Engineer: Which surface of the target does the binder cover?

Analyst: The target is an RNA-binding protein from Chitinophagaceae, possibly just one domain of it. The binder, a helical miniprotein of 93 residues, covers part of a beta sheet, a neighboring loop and an extended stretch toward the C-terminus. All the structures and binding effects here are computed, and none is measured.

Engineer: The target sequence is: MRLVIYHLDAVVDQEALAAHFTSYGPVASAEIAQDAFTGLSRGFGYVELGDAEGQRAIEALNGSTWHGHSIVVEEAPEVRVQKGSYKVGNGAVWTPRTRRR

The starting binder is: SLRERLRRELMRFFRREYYRALRRAKRLGASPREALRIMREARDRVYKEVERVLDRVEDDDIALAVYEEIDDAIVRQFGPFEDPRETEFLLAQ

Here is the predicted structure of the unmutated complex.
């Protein structure tokens, strides 16, 4: 189960996020959305847990206070991930104009 | 090198458009939903310019390598922008 967490304080990094969820089960991944130019947090992140563990984490943590903020913990929407591609227009992926290999 | 120069120029353009859009959203007093729309439109403008510039590059390997680097950075910086709550933190900054 992939969780999204909103309203994260700027001090929360990837390690802190993972550690906060560890009591519910093994954390397969944790990620903070970051500004690529400054490295500063964008105030939300993701954690991946087992399905039962994620459900318990939602029930326990959604609406809780962490670093002075009432955080939101929800199941992240299912995303069919081709990593790194947000297409423009009709969904066509850019390719070199006249050259293909 | 050409690859490094293209990357720097396109990243500079990307950074400028991102923060210009964010400042516009703040100046307008945009709601989280309106800010989401503004930032998605900026993302679209960045992709269009990246594609326009790279269409002129004759070396396909260089063009593709630069595109993949910039696309990865755009994805990380703009996020998915699928939920207005993604913009709430940005508007509060």
């Amino acid at each position: 189960m992939r969780l999204v967490i909103y309203h994260l304080d700027a001090v929360v990094d990837q390690e802190a996020l993972a550690a906060h969820f560890t009591s519910y089960g093994p954390v397969a991944s944790a990620e903070i959305a970051q500004d690529a130019f400054t490295g500063l947090s964008r105030g939300f992140g993701y954690v991946e847990l087992g399905d039962a563990e994620g459900q318990r984490a939602i029930e326990a943590l959604n609406g809780s206070t962490w670093h002075g903020h009432s955080i939101v913990v929800e199941e992240a929407p299912e995303v069919r991930v081709q990593k790194g591609s947000y297409k423009v227009g009709n969904g066509a992926v850019w390719t070199p104009r006249t050259r293909r290999r | 090198s050409l690859r490094e120069r293209l990357r720097r120029e396109l990243m500079r353009f990307f950074r400028r458009e991102y923060y210009r859009a964010l400042r516009r959203a703040k100046r307008l007093g945009a709601s989280p939903r309106e800010a989401l729309r503004i930032m998605r439109e900026a993302r679209d403008r960045v992709y269009k310019e990246v594609e326009r510039v790279l269409d002129r590059v004759e070396d396909d390997d260089i063009a593709l390598a630069v595109y993949e680097e910039i696309d990865d950075a755009i994805v990380r910086q703009f996020g998915p922008f699928e939920d207005p709550r993604e913009t709430e933190f940005l508007l509060a900054q």

What happens with D55N, in the binder's second helix?

Analyst: Predicted binding stays about the same. Asp55 hydrogen-bonds to the target's Trp94, and asparagine keeps that bond while adding one to Arg100. Elsewhere, binder Pro80 loses contact with target Tyr86. The negative charge seems dispensable here, so the starting design stays.

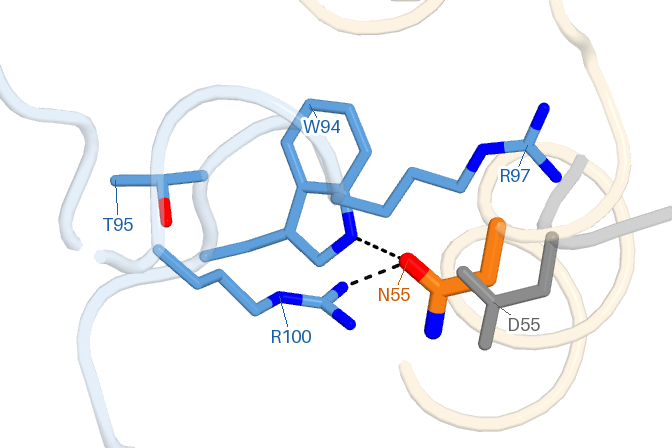
D55N beside target Trp94, Thr95, Arg97 and Arg100, with the old side chain gray, the new one orange and target residues blue. Throughout, dashed lines are the polar contacts of just the one model drawn; only those that persist from model to model count as bonds in the text.

Engineer: How does D60P, at the start of the third helix, compare?

Analyst: It makes no real difference to predicted binding. Proline, which often suits the start of a helix, rests against the target's Pro96 as aspartate does. The backbone of binder Asp55 gains a hydrogen bond to target Arg97, while binder Asp44 loses touch with target Val88.

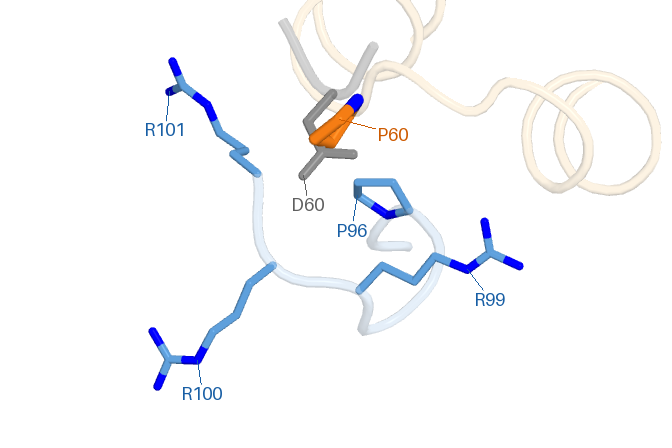
D60P with target Pro96, Arg99, Arg100 and Arg101.

Engineer: And D44E, in the second helix?

Analyst: This variant is predicted to bind about as well as the start. Asp44 lies against the target's Val88, whereas the longer glutamate finds no lasting partner. A carboxylate has little to offer valine, so that contact is probably worth little.

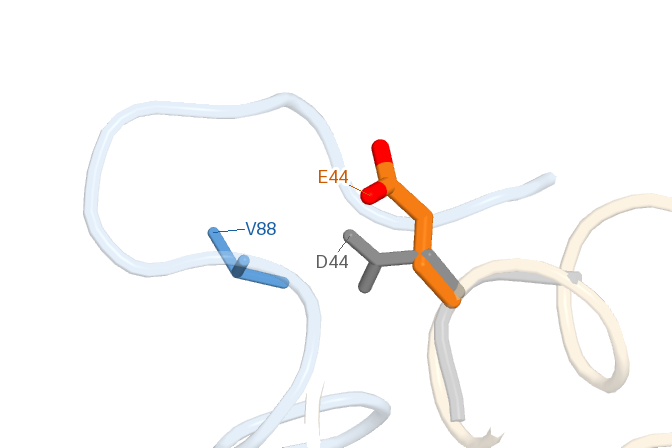
D44E with target Val88.

Engineer: What does E51F do, further along that helix?

Analyst: The prediction is essentially unchanged. Both glutamate and phenylalanine lie against the target's Trp94, and binder Pro80 loses its contact with target Tyr86. An aromatic ring might seem a natural partner for tryptophan, but it brings no net benefit.

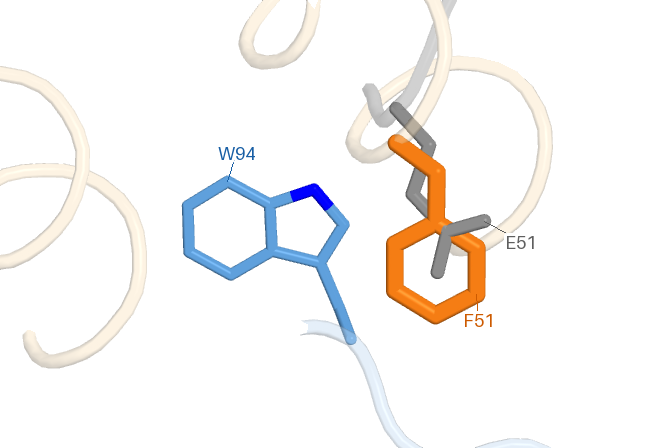
E51F with target Trp94.

Engineer: What about L54Q, one turn later?

Analyst: It is predicted to bind worse. Leu54 packs against the target's Trp94, and with glutamine the binder can no longer be placed reliably. The likely cause is that a polar amide makes a poor substitute for a hydrophobic side chain covering the indole ring. Leucine stays.

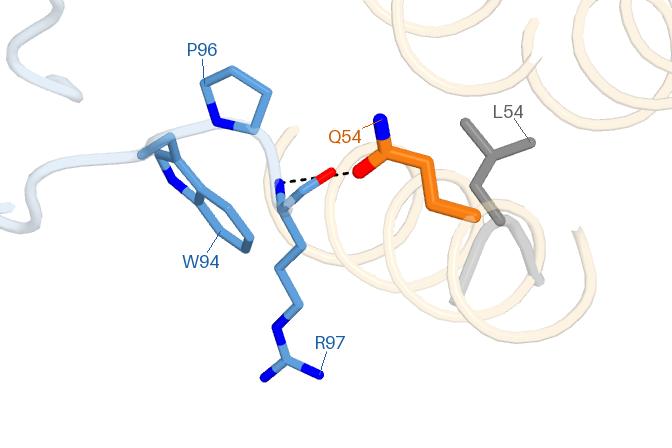
L54Q with target Trp94, Pro96 and Arg97.

Engineer: How does Q77R/F81Y fare, both in the third helix?

Analyst: That pair is predicted to bind far worse. Gln77 fits against the target's Asp35, Ala36 and Phe37. It hydrogen-bonds to Asp35 and to the backbone of Ala36, and its own backbone bonds to target Arg42, which binder Phe81 also touches. The variant has no dependable binding position, so there are no new contacts to interpret, and this result alone cannot separate the mutations.

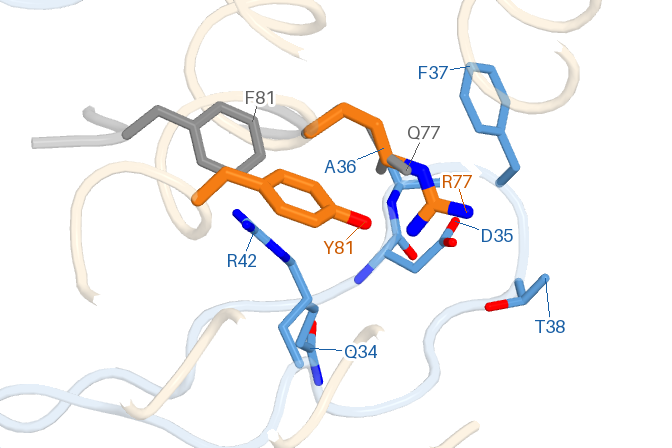
Q77R/F81Y laid onto the earlier design's pose, with target Gln34, Asp35, Ala36, Phe37, Thr38 and Arg42.

Engineer: What comes of D72E, in the same helix?

Analyst: Binding is expected to be much the same. Neither acid makes a consistent contact with the target. Binder Gln77 loses its packing on target Ala36, and binder Pro80 on target Tyr86, without apparent cost.

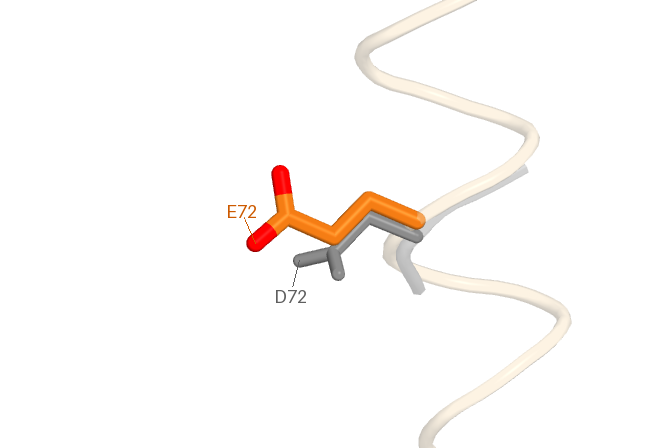
D72E, with no target residue close enough to be drawn.

Engineer: And D59E/Q77R, which pairs a loop position with the third helix?

Analyst: The prediction is for far worse binding. Asp59 has no stable target contact to lose, but Gln77 has its network around the target's Asp35, and again no reliable complex emerges. Q77R is never tested alone, yet it is common to both large drops, making it the likely cause. Arginine could in principle pair with Asp35, but it may be too long for this spot, and it brings positive charge near target Arg42.

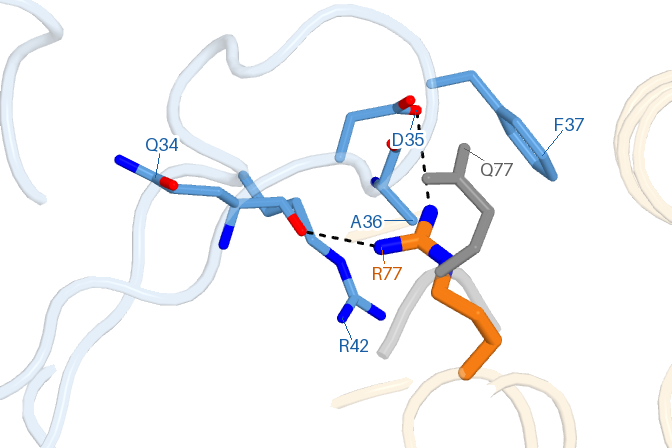
Q77R with target Gln34, Asp35, Ala36, Phe37 and Arg42.

Engineer: Back in the second helix, what does E51V give?

Analyst: Neither better nor worse predicted binding. Valine keeps glutamate's contact with the target's Trp94 and also touches Val88, while binder Asp72 meets target Lys83. In exchange, binder Arg43 and Val75 leave target Tyr86, and binder Asp44 leaves Val88.

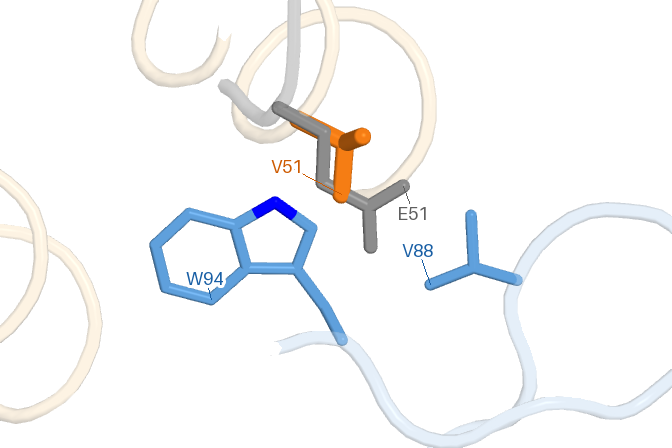
E51V with target Val88 and Trp94.

Engineer: What about Y19T/E51A, in the first and second helices?

Analyst: Together they leave predicted binding about where it is. Even alanine at 51 still touches the target's Trp94. Tyr19 hydrogen-bonds to target Asp35 and leans on Phe37, and threonine does neither. However, the binder's neighboring Tyr18 now bonds to Asp35, which may compensate. Binder Pro80 again parts from target Tyr86.

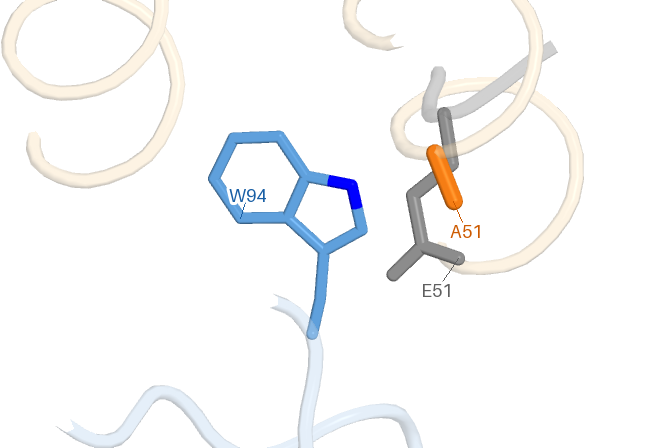
E51A with target Trp94.

Engineer: How does F14W, in the first helix, turn out?

Analyst: It is level with the starting design in the predictions. Tryptophan packs against the target's Phe37 just as phenylalanine does. Either aromatic seems adequate, and the larger ring finds no additional partner.

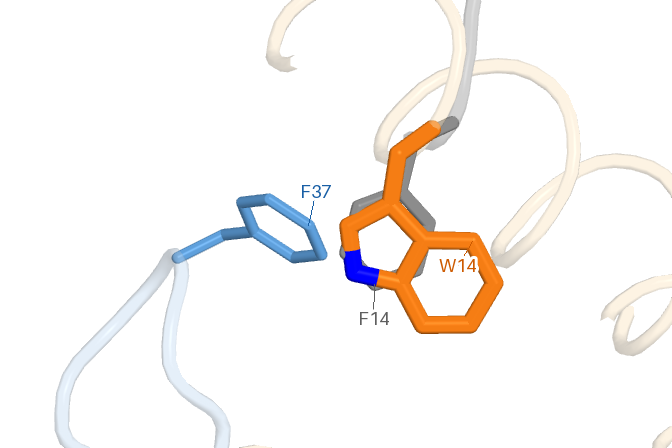
F14W with target Phe37.

Engineer: And L64I, in the third helix?

Analyst: No appreciable change in binding is predicted. Leu64 only grazes the target's Trp94, while isoleucine settles against Pro96. The contact shifts between nearby rings, and the two similar hydrophobic side chains appear interchangeable.

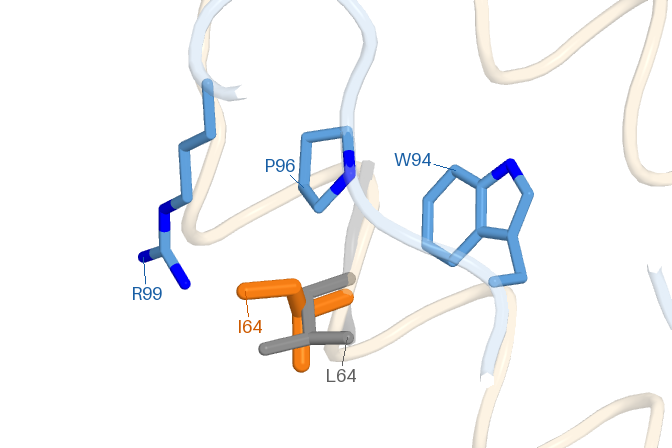
L64I with target Trp94, Pro96 and Arg99.

Engineer: What does Y19G do, removing that first-helix side chain altogether?

Analyst: Predicted binding holds steady. Glycine gives up tyrosine's contacts with the target's Asp35 and Phe37, but binder Tyr18 again takes over the hydrogen bond to Asp35. Binder Arg15 also bonds to the backbone of Phe37, and binder Glu82 touches target Tyr86. Tyr19 looks replaceable, perhaps because its neighbors can stand in. The starting sequence is still the best design so far.

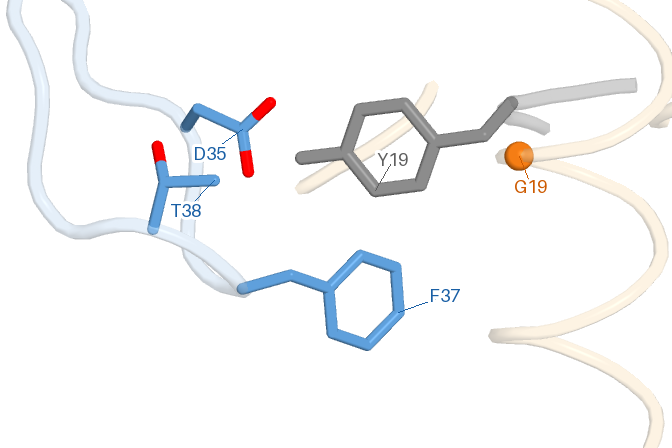
Y19G with target Asp35, Phe37 and Thr38.

Engineer: How about E68D/I70L, both in the third helix?

Analyst: This variant is predicted to bind better. Glu68 has no regular target partner, whereas the shorter Asp68 forms a salt bridge with the target's Lys83. Neither isoleucine nor leucine at 70 makes sustained contact. The salt bridge is a plausible explanation, but leucine could help by altering the binder's own packing, and neither mutation is tested alone. Both carry forward in what is now the best design so far.

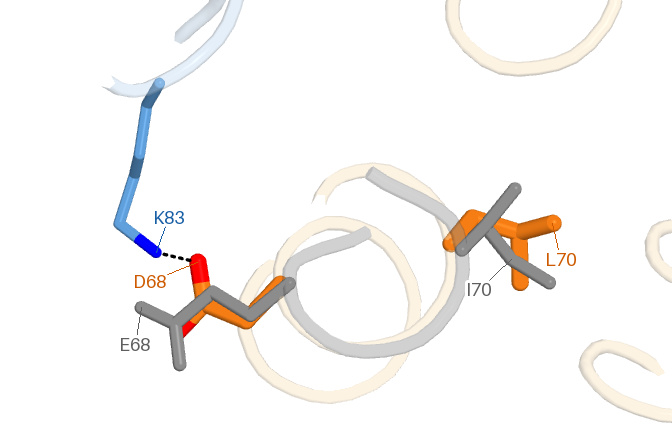
E68D/I70L with target Lys83.

Engineer: On that background, what happens with E86L, in the fourth helix?

Analyst: It is predicted to bind far better. Glu86 touches only the target's Phe44, while leucine packs against Val4, Tyr6 and Phe44 on the sheet. Covering that hydrophobic patch with a carboxylate probably costs it water without offering a compensating charge. Leucine can bury the same surface without that penalty.

The rest of the interface adjusts too. Binder Tyr18 gains packing on target Phe37 and a hydrogen bond to Arg42, and binder Asp83 meets target Pro77. Binder Gln77 stops packing on target Asp35, and hydrogen bonds are lost from binder Arg43 to the backbone of target Tyr86 and from the backbone of binder Gly79 to target Arg42. E86L joins the best design so far.

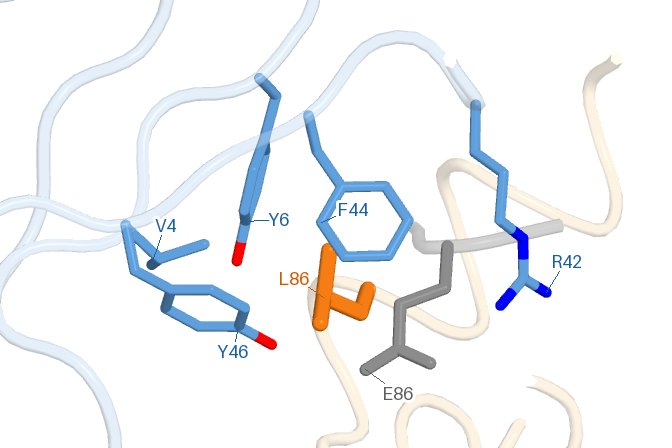
E86L with target Val4, Tyr6, Arg42, Phe44 and Tyr46.

Engineer: What does E49R/G79A do, in the second and third helices?

Analyst: Predicted binding is comparable to the best design so far. Position 49 has no persistent target contact with either charge. Gly79 just brushes the target's Val81 and Tyr86, and alanine's methyl group packs on Tyr86. Binder Tyr47 also reaches that tyrosine, and binder Phe14 reaches target Ala36. The added contacts bring no clear gain, so the pair is not kept.

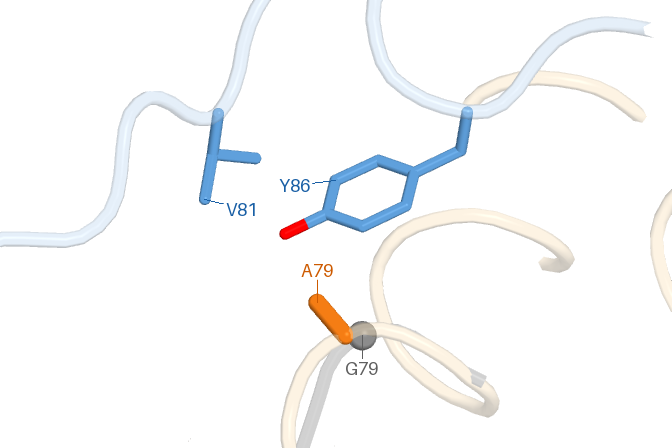
G79A with target Val81 and Tyr86.

Engineer: And D83E, in the loop before the fourth helix?

Analyst: The variant is expected to bind about equally well. Aspartate touches the target's Pro77, while the longer glutamate lies against Arg80, without a salt bridge. Binder Asp60 loses its packing on target Thr98, and binder Leu90 on target Phe44. Aspartate stays.

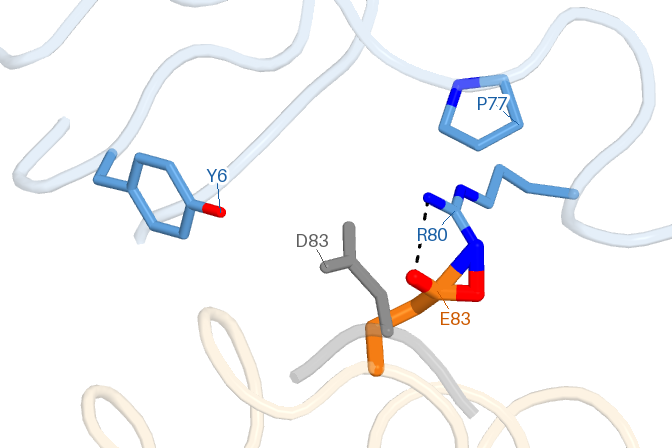
D83E with target Tyr6, Pro77 and Arg80.

Engineer: What about E51W, in the second helix?

Analyst: Predicted binding hardly moves. In the best design so far, Glu51 forms a salt bridge with the target's Lys87 and touches Trp94. Tryptophan gives up the salt bridge, keeps the Trp94 contact and adds Ala92, while binder Met11 reaches target Ala36. As with phenylalanine, valine and alanine here, there is no net gain, so glutamate remains.

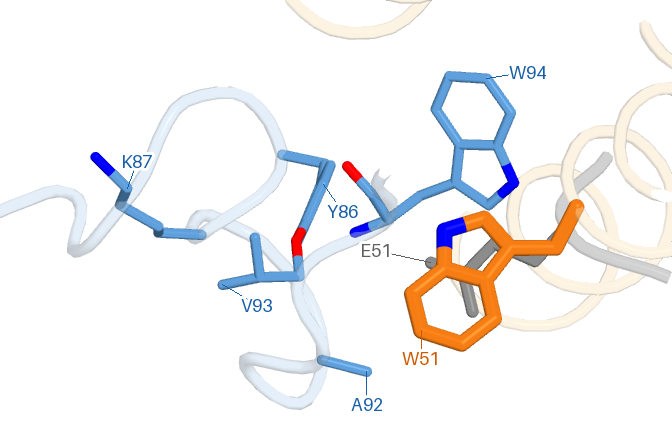
E51W with target Tyr86, Lys87, Ala92, Val93 and Trp94.

Engineer: Which design is best overall?

Analyst: The one carrying E68D/I70L/E86L. It is predicted to bind far better than the start, and its modelled interface is confident. Its sequence is: SLRERLRRELMRFFRREYYRALRRAKRLGASPREALRIMREARDRVYKEVERVLDRVEDDDIALAVYDELDDAIVRQFGPFEDPRLTEFLLAQ

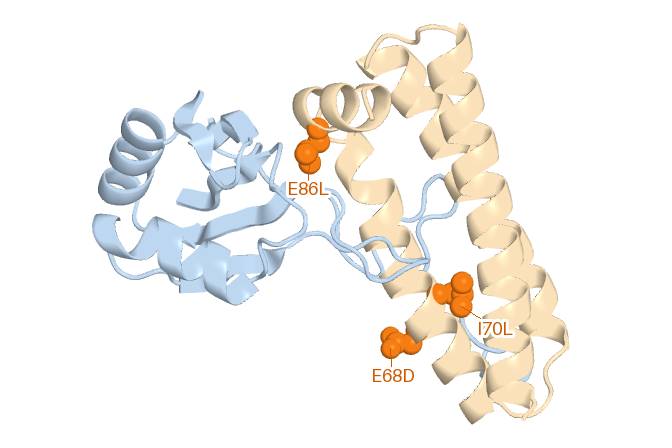
The whole final complex, with the target pale blue, the binder pale orange and the side chains that differ from the start as orange spheres.

Engineer: So what does this target want from a binder?

Analyst: The predictions most clearly favor a hydrophobic side chain on the target's Val4, Tyr6 and Phe44. Binder Leu86 supplies it, flanked by Phe89 and Leu90, while binder Arg85 pairs with target Glu74. They also favor keeping Gln77 to hydrogen-bond with the target's Asp35 loop, and Leu54 to cover target Trp94. Binder Met11, Phe14, Arg15, Tyr18 and Tyr19 surround target Phe37, with some latitude at 14 and 19.

Asp68 and Leu70 are favored as a pair, although the salt bridge to target Lys83 is not a steady contact in the final model. Position 51 accepts charged, small and aromatic side chains, and modest swaps at 44, 55, 60, 64, 72 and 83 matter little. The predictions argue against glutamate at 86, a polar residue such as glutamine at 54 and, most likely, arginine at 77.